The target is an XRE family transcriptional regulator from Actinomycetes.

Target sequence: MGRFRTDDAPELIRAARLDAGLSRVQLAQRAGLSESVLTQVESGARAVSDELLEAVLRAAGYRPSLPVAMQADKILACAESHGLSNLRVFGSSVRGEDDFDSDIDLLVTPSTSSDLFDLALFVDDVERLTGFPTDVVSDSPLPAQLADAAREAVPL

Starting binder sequence: SKEAEKARDRLLEVIREIRERADALDDDGDPDLRRQKRALARYLDKIERELDEYMKLAEIADDDEVEEIVEAILGFILQLFFGRKLPRQ

In silico complex, binder last:
Amino acid sequence: MGRFRTDDAPELIRAARLDAGLSRVQLAQRAGLSESVLTQVESGARAVSDELLEAVLRAAGYRPSLPVAMQADKILACAESHGLSNLRVFGSSVRGEDDFDSDIDLLVTPSTSSDLFDLALFVDDVERLTGFPTDVVSDSPLPAQLADAAREAVPL
Amino acid sequence: SKEAEKARDRLLEVIREIRERADALDDDGDPDLRRQKRALARYLDKIERELDEYMKLAEIADDDEVEEIVEAILGFILQLFFGRKLPRQ
């Protein structure tokens, strides 16, 4: 199974391409594809492999800010199911500095009944939903190095 | 420095204990627990990678800052570790 769901390829590719301000011709050239093939993939008329989807998304500059915004409600629901509240985003995506190789950085408040399994499962859920490596930090206690980042953090 | 290295060794020891306790959980016929154990292993792997990055920073930056980071990680890991799903040793 690849990083990104091939069933989502039309939506992901279009979102990434438009975010980057690229025409289909420009993206196709970056990805080493003909415009015809890219158009078929983006419309859903042509299936993609896991490897091709990742290559096209990399060429389009797909970045954590996009799936975090597109799937905010699902990510919030996952956090709630694990007893995690006060979900916030920090790091490069808040500053608009994220790129294809960036991680998602999240800050949460665990409930008194939450444990390491809950935190680990939430990370796994977000990575599955978004295709990006995800770091989740508890604010209880908040590491001193993250005080400024927590101050900048924004709710999902 | 010796203090940052001591903090690293303490954190690695706690991580090793968590892995052992998770491995000891009987997951026969329990796919949910199996998923939880895999997720935990991946999460601990992430922490170990971050620790390695912080220790590299200690070679070229403020050793006191690295020690504080490592101790904070250890603190929240221990707070969550005493949750109900892991057996005590």

Every structure and change in binding here is computed, not measured.

## Mutant 1: position 81

We begin with p.Phe81Tyr, in the binder's third helix, which is predicted to be neutral. Phenylalanine rests against the target's Leu116, while tyrosine, with its extra hydroxyl, only grazes it. The starting design remains our template, the best design so far.

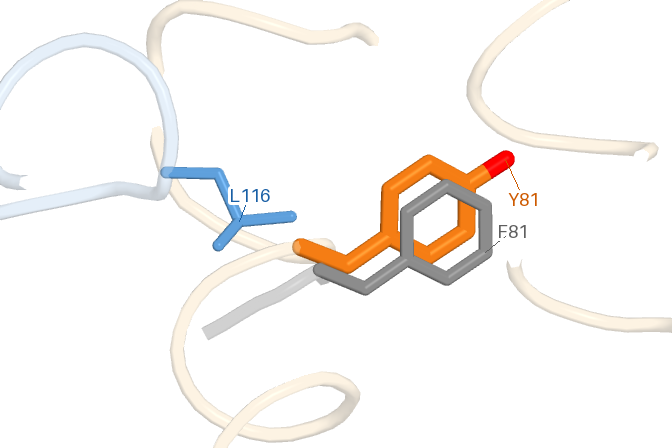
The p.Phe81Tyr swap, with the old side chain in gray, the new in orange and target Leu116 in blue. These views use one predicted model apiece and draw its polar contacts as dashes; the text goes by what most predictions agree on, which may be fewer bonds.

## Mutant 2: position 46

On helix 2, p.Lys46Arg leaves predicted binding about the same. Lysine touches target Val123 and forms a salt bridge with Glu127. Arginine instead pairs with the target's Asp103 and Asp135 and hydrogen-bonds to its Thr134 backbone. Trading acidic partners apparently comes out even, so we keep lysine.

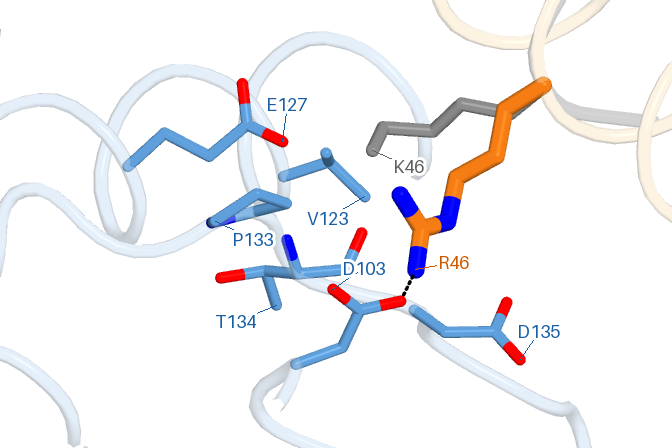
Here is p.Lys46Arg among target Asp103, Val123, Glu127, Thr134 and Asp135.

## Mutant 3: position 76

Next, p.Phe76Trp in helix 3 roughly matches the template in silico. Phenylalanine only brushes target Leu119 and Ser138, whereas the larger ring settles against both and reaches Pro141. Notice that more contact need not mean a better design. The swap is not kept.

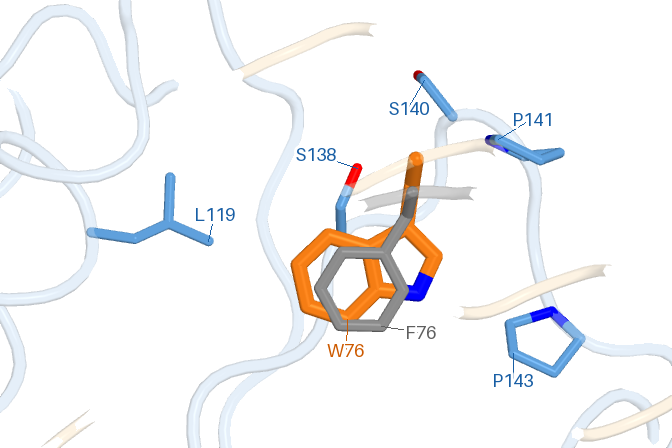
We see p.Phe76Trp beside target Leu119, Ser138 and Pro141.

## Mutant 4: position 42

With p.Arg42Phe, the design is predicted to bind far worse. This helix 2 arginine forms a salt bridge with target Asp124, which an uncharged ring cannot do. That loss is a plausible cause, though the model cannot place the mutant reliably.

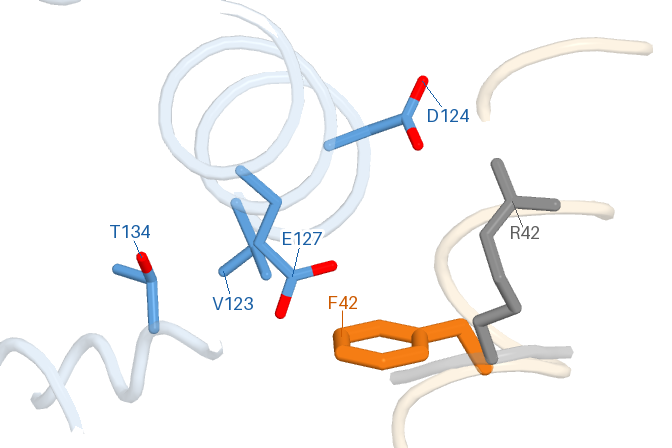
The p.Arg42Phe mutant is laid onto the template's pose near target Asp124 and Glu127.

## Mutant 5: position 46

The swap p.Lys46Tyr is predicted to be strongly deleterious. It removes the charge that pairs with target Glu127, and no dependable binding arrangement emerges. Since arginine is tolerated here, we can infer that this acidic neighborhood favors a flexible, positive side chain.

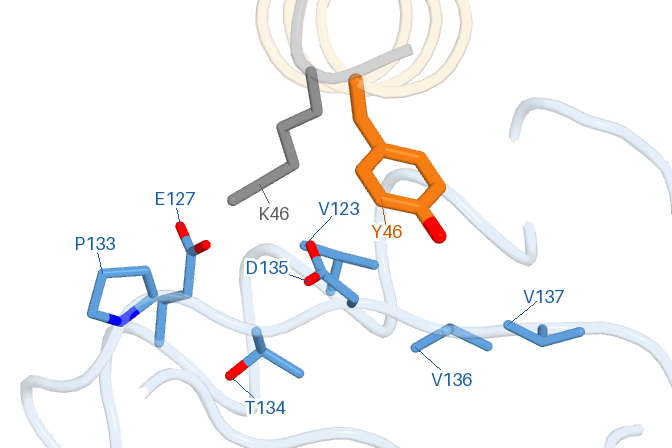
This view shows p.Lys46Tyr with target Val123, Glu127 and Asp135.

## Mutant 6: position 39

Also on helix 2, p.Ala39Met is predicted to weaken binding sharply. Alanine's methyl group nestles against target Ala120 and Leu121. Methionine may be too long to fit between the helices, although its own contacts remain uncertain.

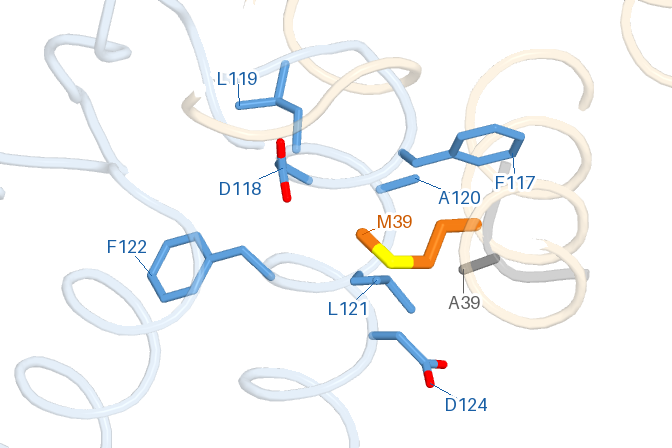
The p.Ala39Met mutant is superimposed on the template's pose beside target Ala120 and Leu121.

## Mutant 7: positions 22, 76 and 84

The combination p.Ala22Ile + p.Phe76Leu + p.Arg84Lys outperforms the template in silico. These swaps sit in helix 1, helix 3 and the following loop. Binder Phe76 skims target Leu119 and Ser138, and binder Arg84 skims target Asp115, yet none of the new residues holds a steady target contact. The contacts don't explain the gain, and no single swap can take credit. All three enter the template.

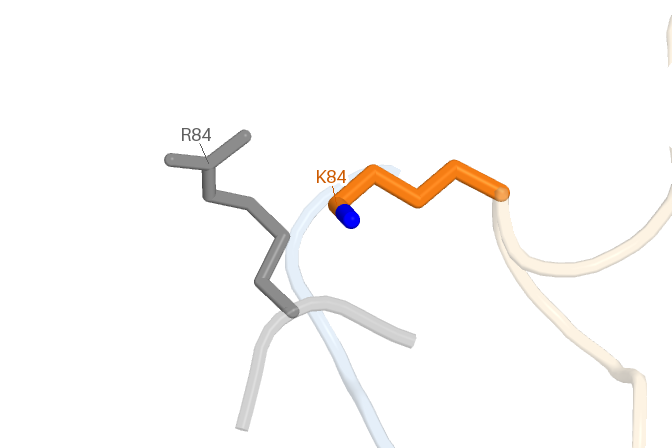
The p.Arg84Lys swap is shown with the old binder laid onto the new pose and no target residue close enough to draw.

## Mutant 8: position 83

By the model, p.Gly83Arg makes the design less likely to bind. Neither residue at this loop position consistently touches the target, and binder Leu86 even gains contact with target Phe117. Perhaps the loop needs glycine's backbone freedom. Glycine stays.

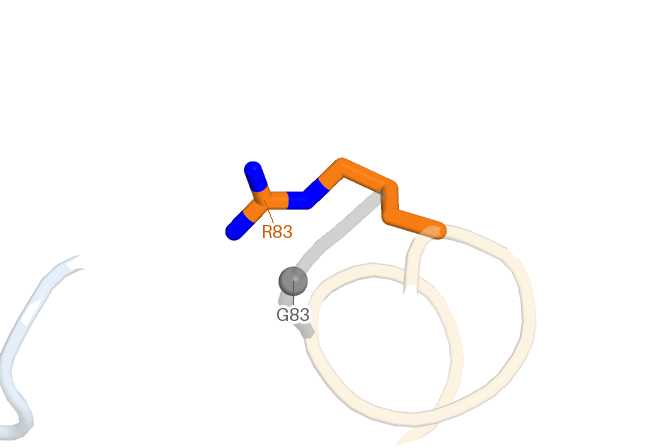
For p.Gly83Arg, the old binder is overlaid on the new pose, with no target residue in range.

## Mutant 9: position 75

In helix 3, p.Gly75Tyr underperforms in silico. Glycine scarcely meets target Pro143 and Gln145, while tyrosine lies against Val137 and Pro143. Meanwhile, binder Tyr43 gives up target Val123 for Leu119, suggesting that the added bulk disturbs packing elsewhere.

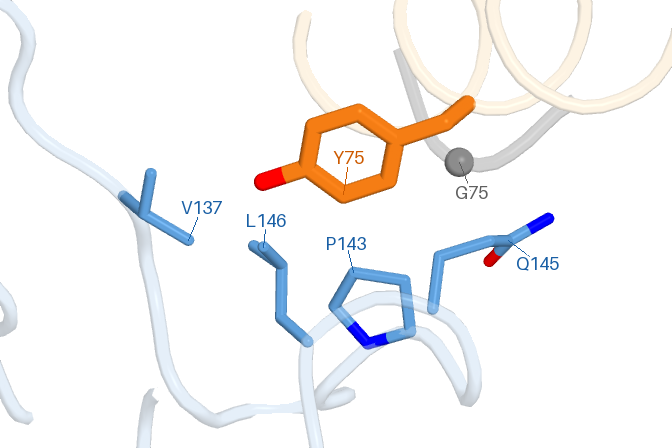
Here is p.Gly75Tyr near target Val137, Pro143 and Gln145.

## Mutant 10: position 35

Back on helix 2, the p.Arg35Met mutant is predicted to bind much worse. Arginine leans on target Leu121 and forms salt bridges with Asp124 and Asp125. Methionine offers length without charge, which probably explains the drop, but there is no trustworthy modelled complex to inspect.

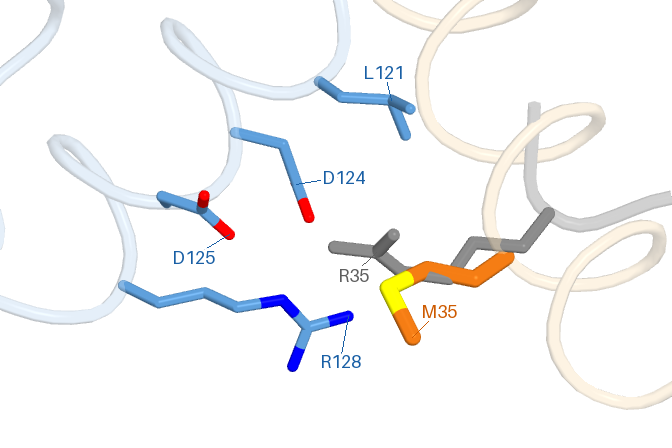
We see p.Arg35Met with target Leu121, Asp124, Asp125 and Arg128.

## Mutant 11: position 36

One residue along, p.Gln36Lys is predicted to strengthen binding. Both side chains lie against target Phe117 and Leu121. Elsewhere, binder Tyr43 picks up target Leu119, and binder Leu80 loses target Leu116. Lysine's longer hydrocarbon stem may suit this greasy patch, or its charge the acidic surroundings, though no new salt bridge appears. This becomes the template.

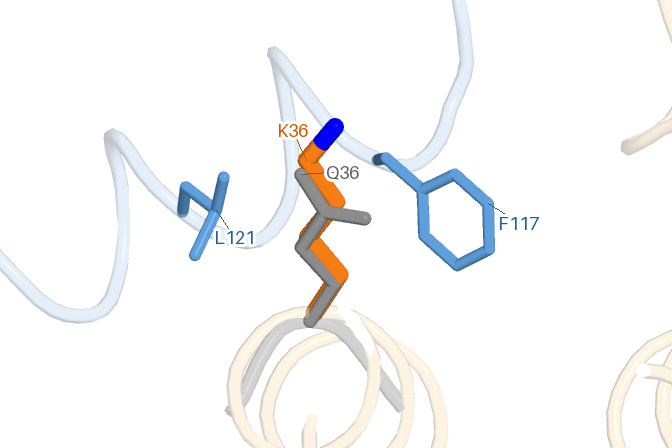
The p.Gln36Lys swap appears beside target Phe117 and Leu121.

## Mutant 12: positions 33, 71 and 82

Together, p.Leu33Ala + p.Glu71Ser + p.Phe82Tyr are predicted to be deleterious. On helix 2, alanine loses leucine's faint touch on target Phe117. On helix 3, position 71 stays at the fringe, and Tyr82 keeps phenylalanine's target partners, including Pro110, Leu116 and Leu119. A hydroxyl may be costly among these nonpolar groups, but we cannot separate the swaps, and none is kept.

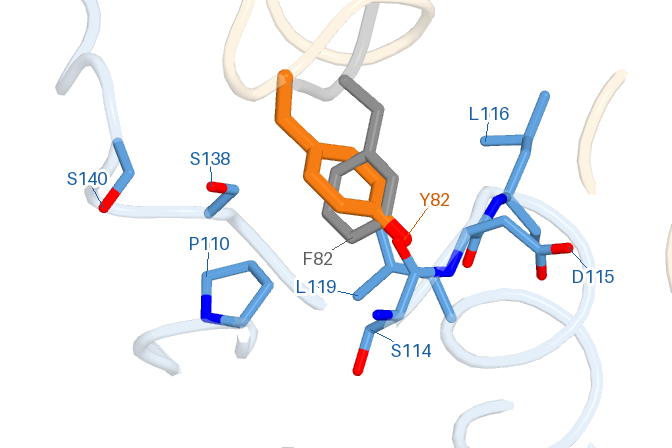
This view shows p.Phe82Tyr among target Pro110, Asp115, Leu116, Leu119 and Ser138.

## Mutant 13: position 36

Now p.Lys36Arg is predicted to be neutral. Arginine preserves the contacts with target Phe117 and Leu121, although binder Arg35 loses its salt bridge to target Asp125. Either long, positive side chain seems to serve, and the template retains lysine.

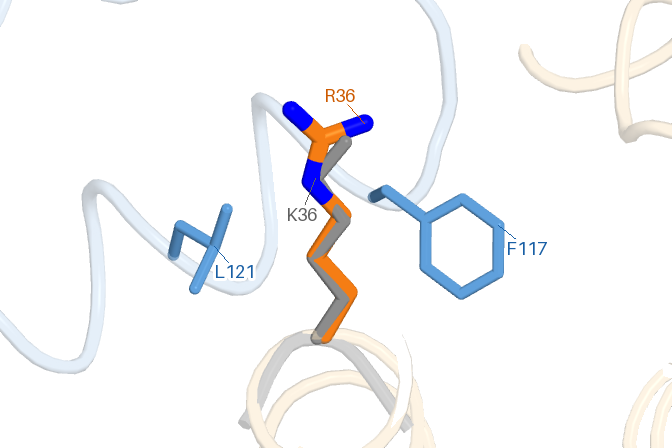
Here is p.Lys36Arg next to target Phe117 and Leu121.

## Mutant 14: position 69

The helix 3 swap p.Ile69Thr is predicted to be beneficial. Isoleucine has no lasting target contact. With threonine the binder shifts, and the new residue meets target Pro143 and Gln145 and hydrogen-bonds to the backbone of Ala144 and Gln145. Its hydroxyl plausibly anchors this target loop as a hydrocarbon cannot. We carry it forward.

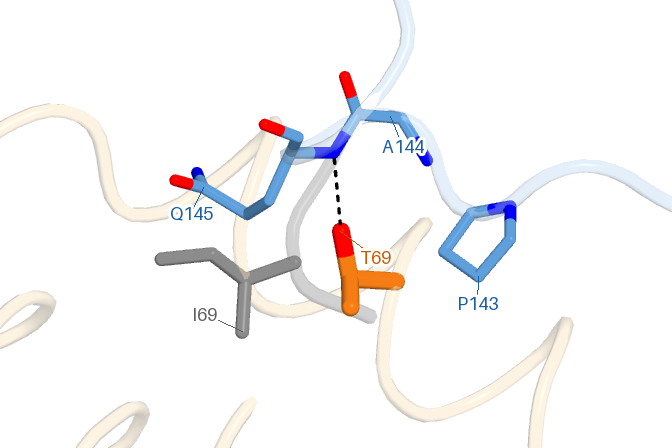
For p.Ile69Thr, the old binder is laid onto the new pose by target Pro143, Ala144 and Gln145.

## Mutant 15: position 35

The p.Arg35Leu mutant is far less likely to bind, by the model. Leucine still touches target Leu121, but the salt bridges to Asp124 and Asp125 vanish. Taken with the methionine result, this suggests that nonpolar packing cannot replace the charge here.

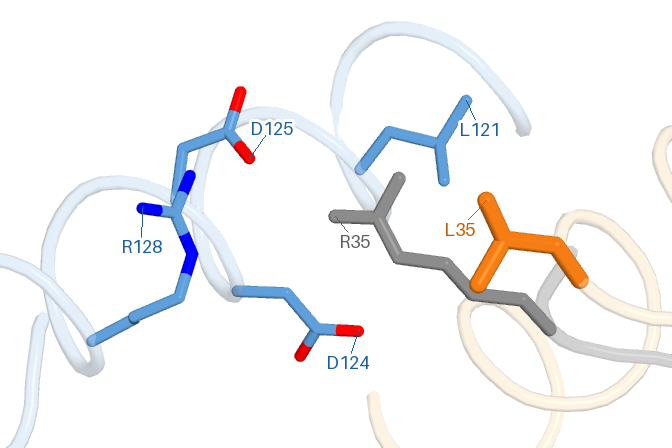
We see p.Arg35Leu with target Leu121, Asp124 and Asp125.

## Mutant 16: positions 39, 43 and 72

In silico, p.Ala39Trp + p.Tyr43Lys + p.Ala72Ile underperforms by a wide margin. In the template, Ala39 and Tyr43 cover a nonpolar target face running from Leu116 to Val123, and binder Ala72 meets target Pro143. Enlarging the alanines or burying a charge could each spoil the fit, but the mutant's placement is unresolved and no swap is isolated.

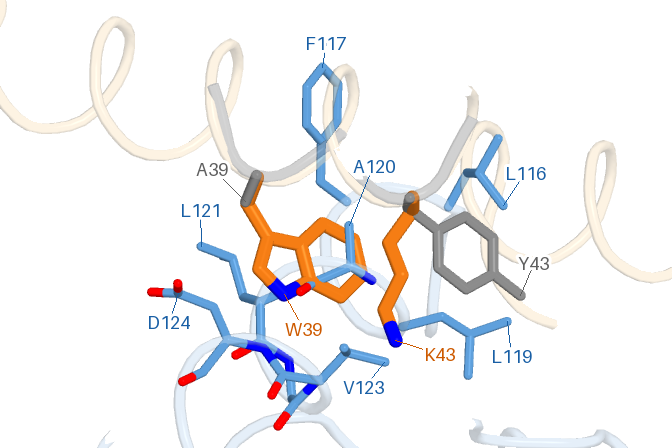
The p.Ala39Trp + p.Tyr43Lys swaps are overlaid on the template's pose near target Leu116, Ala120, Leu121 and Val123.

## Mutant 17: positions 25, 65 and 66

The set p.Leu25Val + p.Glu65His + p.Val66Ile is predicted to weaken binding greatly. On helix 3, Glu65 touches target Ala144 and hydrogen-bonds to Gln145, while histidine does neither. Binder positions 25, in a loop, and 66 lose glancing contacts, and Thr69 loses its hydrogen bonds to the target backbone. Releasing that target loop is a likely cause, whichever swap is responsible.

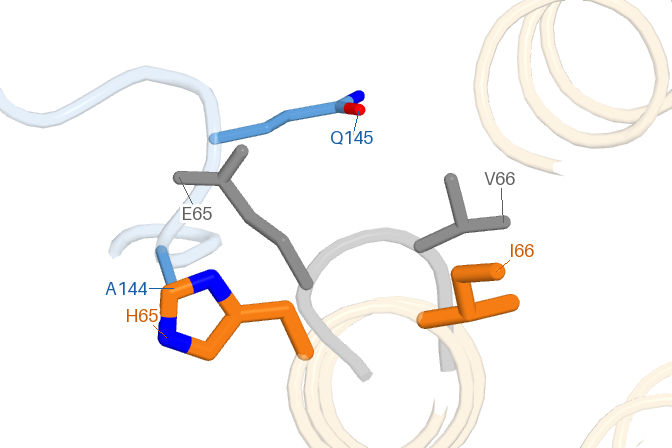
Here are p.Glu65His + p.Val66Ile beside target Ala144 and Gln145.

## Mutant 18: positions 39, 42 and 65

With p.Ala39Ser + p.Arg42Tyr + p.Glu65Thr, the design is predicted to bind far worse. The original residues supply packing against target Ala120 and Leu121, a salt bridge to Asp124 and a hydrogen bond to Gln145. The model finds no convincing complex. Losing binder Arg42 might suffice, as p.Arg42Phe suggests, though the other swaps may contribute.

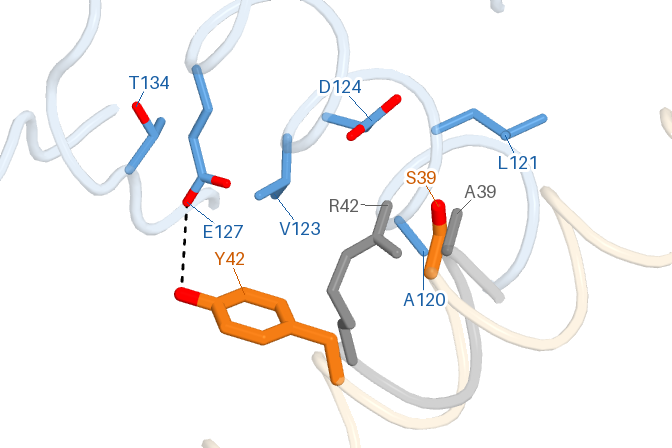
The p.Ala39Ser + p.Arg42Tyr swaps are laid onto the template's pose by target Ala120, Leu121 and Asp124.

## What this target wants

The best design is mutant 14, carrying p.Ala22Ile + p.Gln36Lys + p.Ile69Thr + p.Phe76Leu + p.Arg84Lys. It is predicted to bind far better than the start, and the model is confident in its interface.

Final binder sequence: SKEAEKARDRLLEVIREIRERIDALDDDGDPDLRRKKRALARYLDKIERELDEYMKLAEIADDDEVEETVEAILGLILQLFFGKKLPRQ

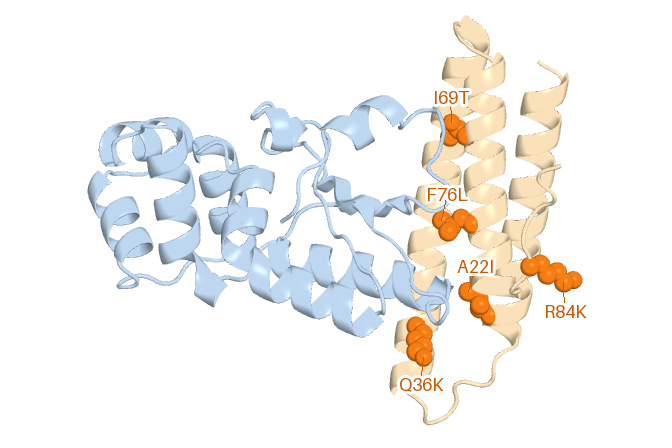
The whole final complex shows the target in pale blue, the binder in pale orange and the changed side chains as orange spheres.

First, the predictions favor a close nonpolar fit over the target helix from Leu116 to Val123. The binder supplies it with a small Ala39, an aromatic Tyr43, hydrophobic Leu40, Leu80 and Phe81, and lysine or arginine at position 36.

Second, they favor positive side chains at binder positions 35, 42 and 46, facing the target's Asp124, Asp125 and Glu127. Third, they favor hydrogen-bonding partners for the target loop at Ala144 and Gln145, namely binder Thr69 and probably Glu65.

So the model's advice is to avoid trading those salt bridges for uncharged side chains, to avoid bulk at binder positions 39 and 75, and not to assume that extra contact is an improvement.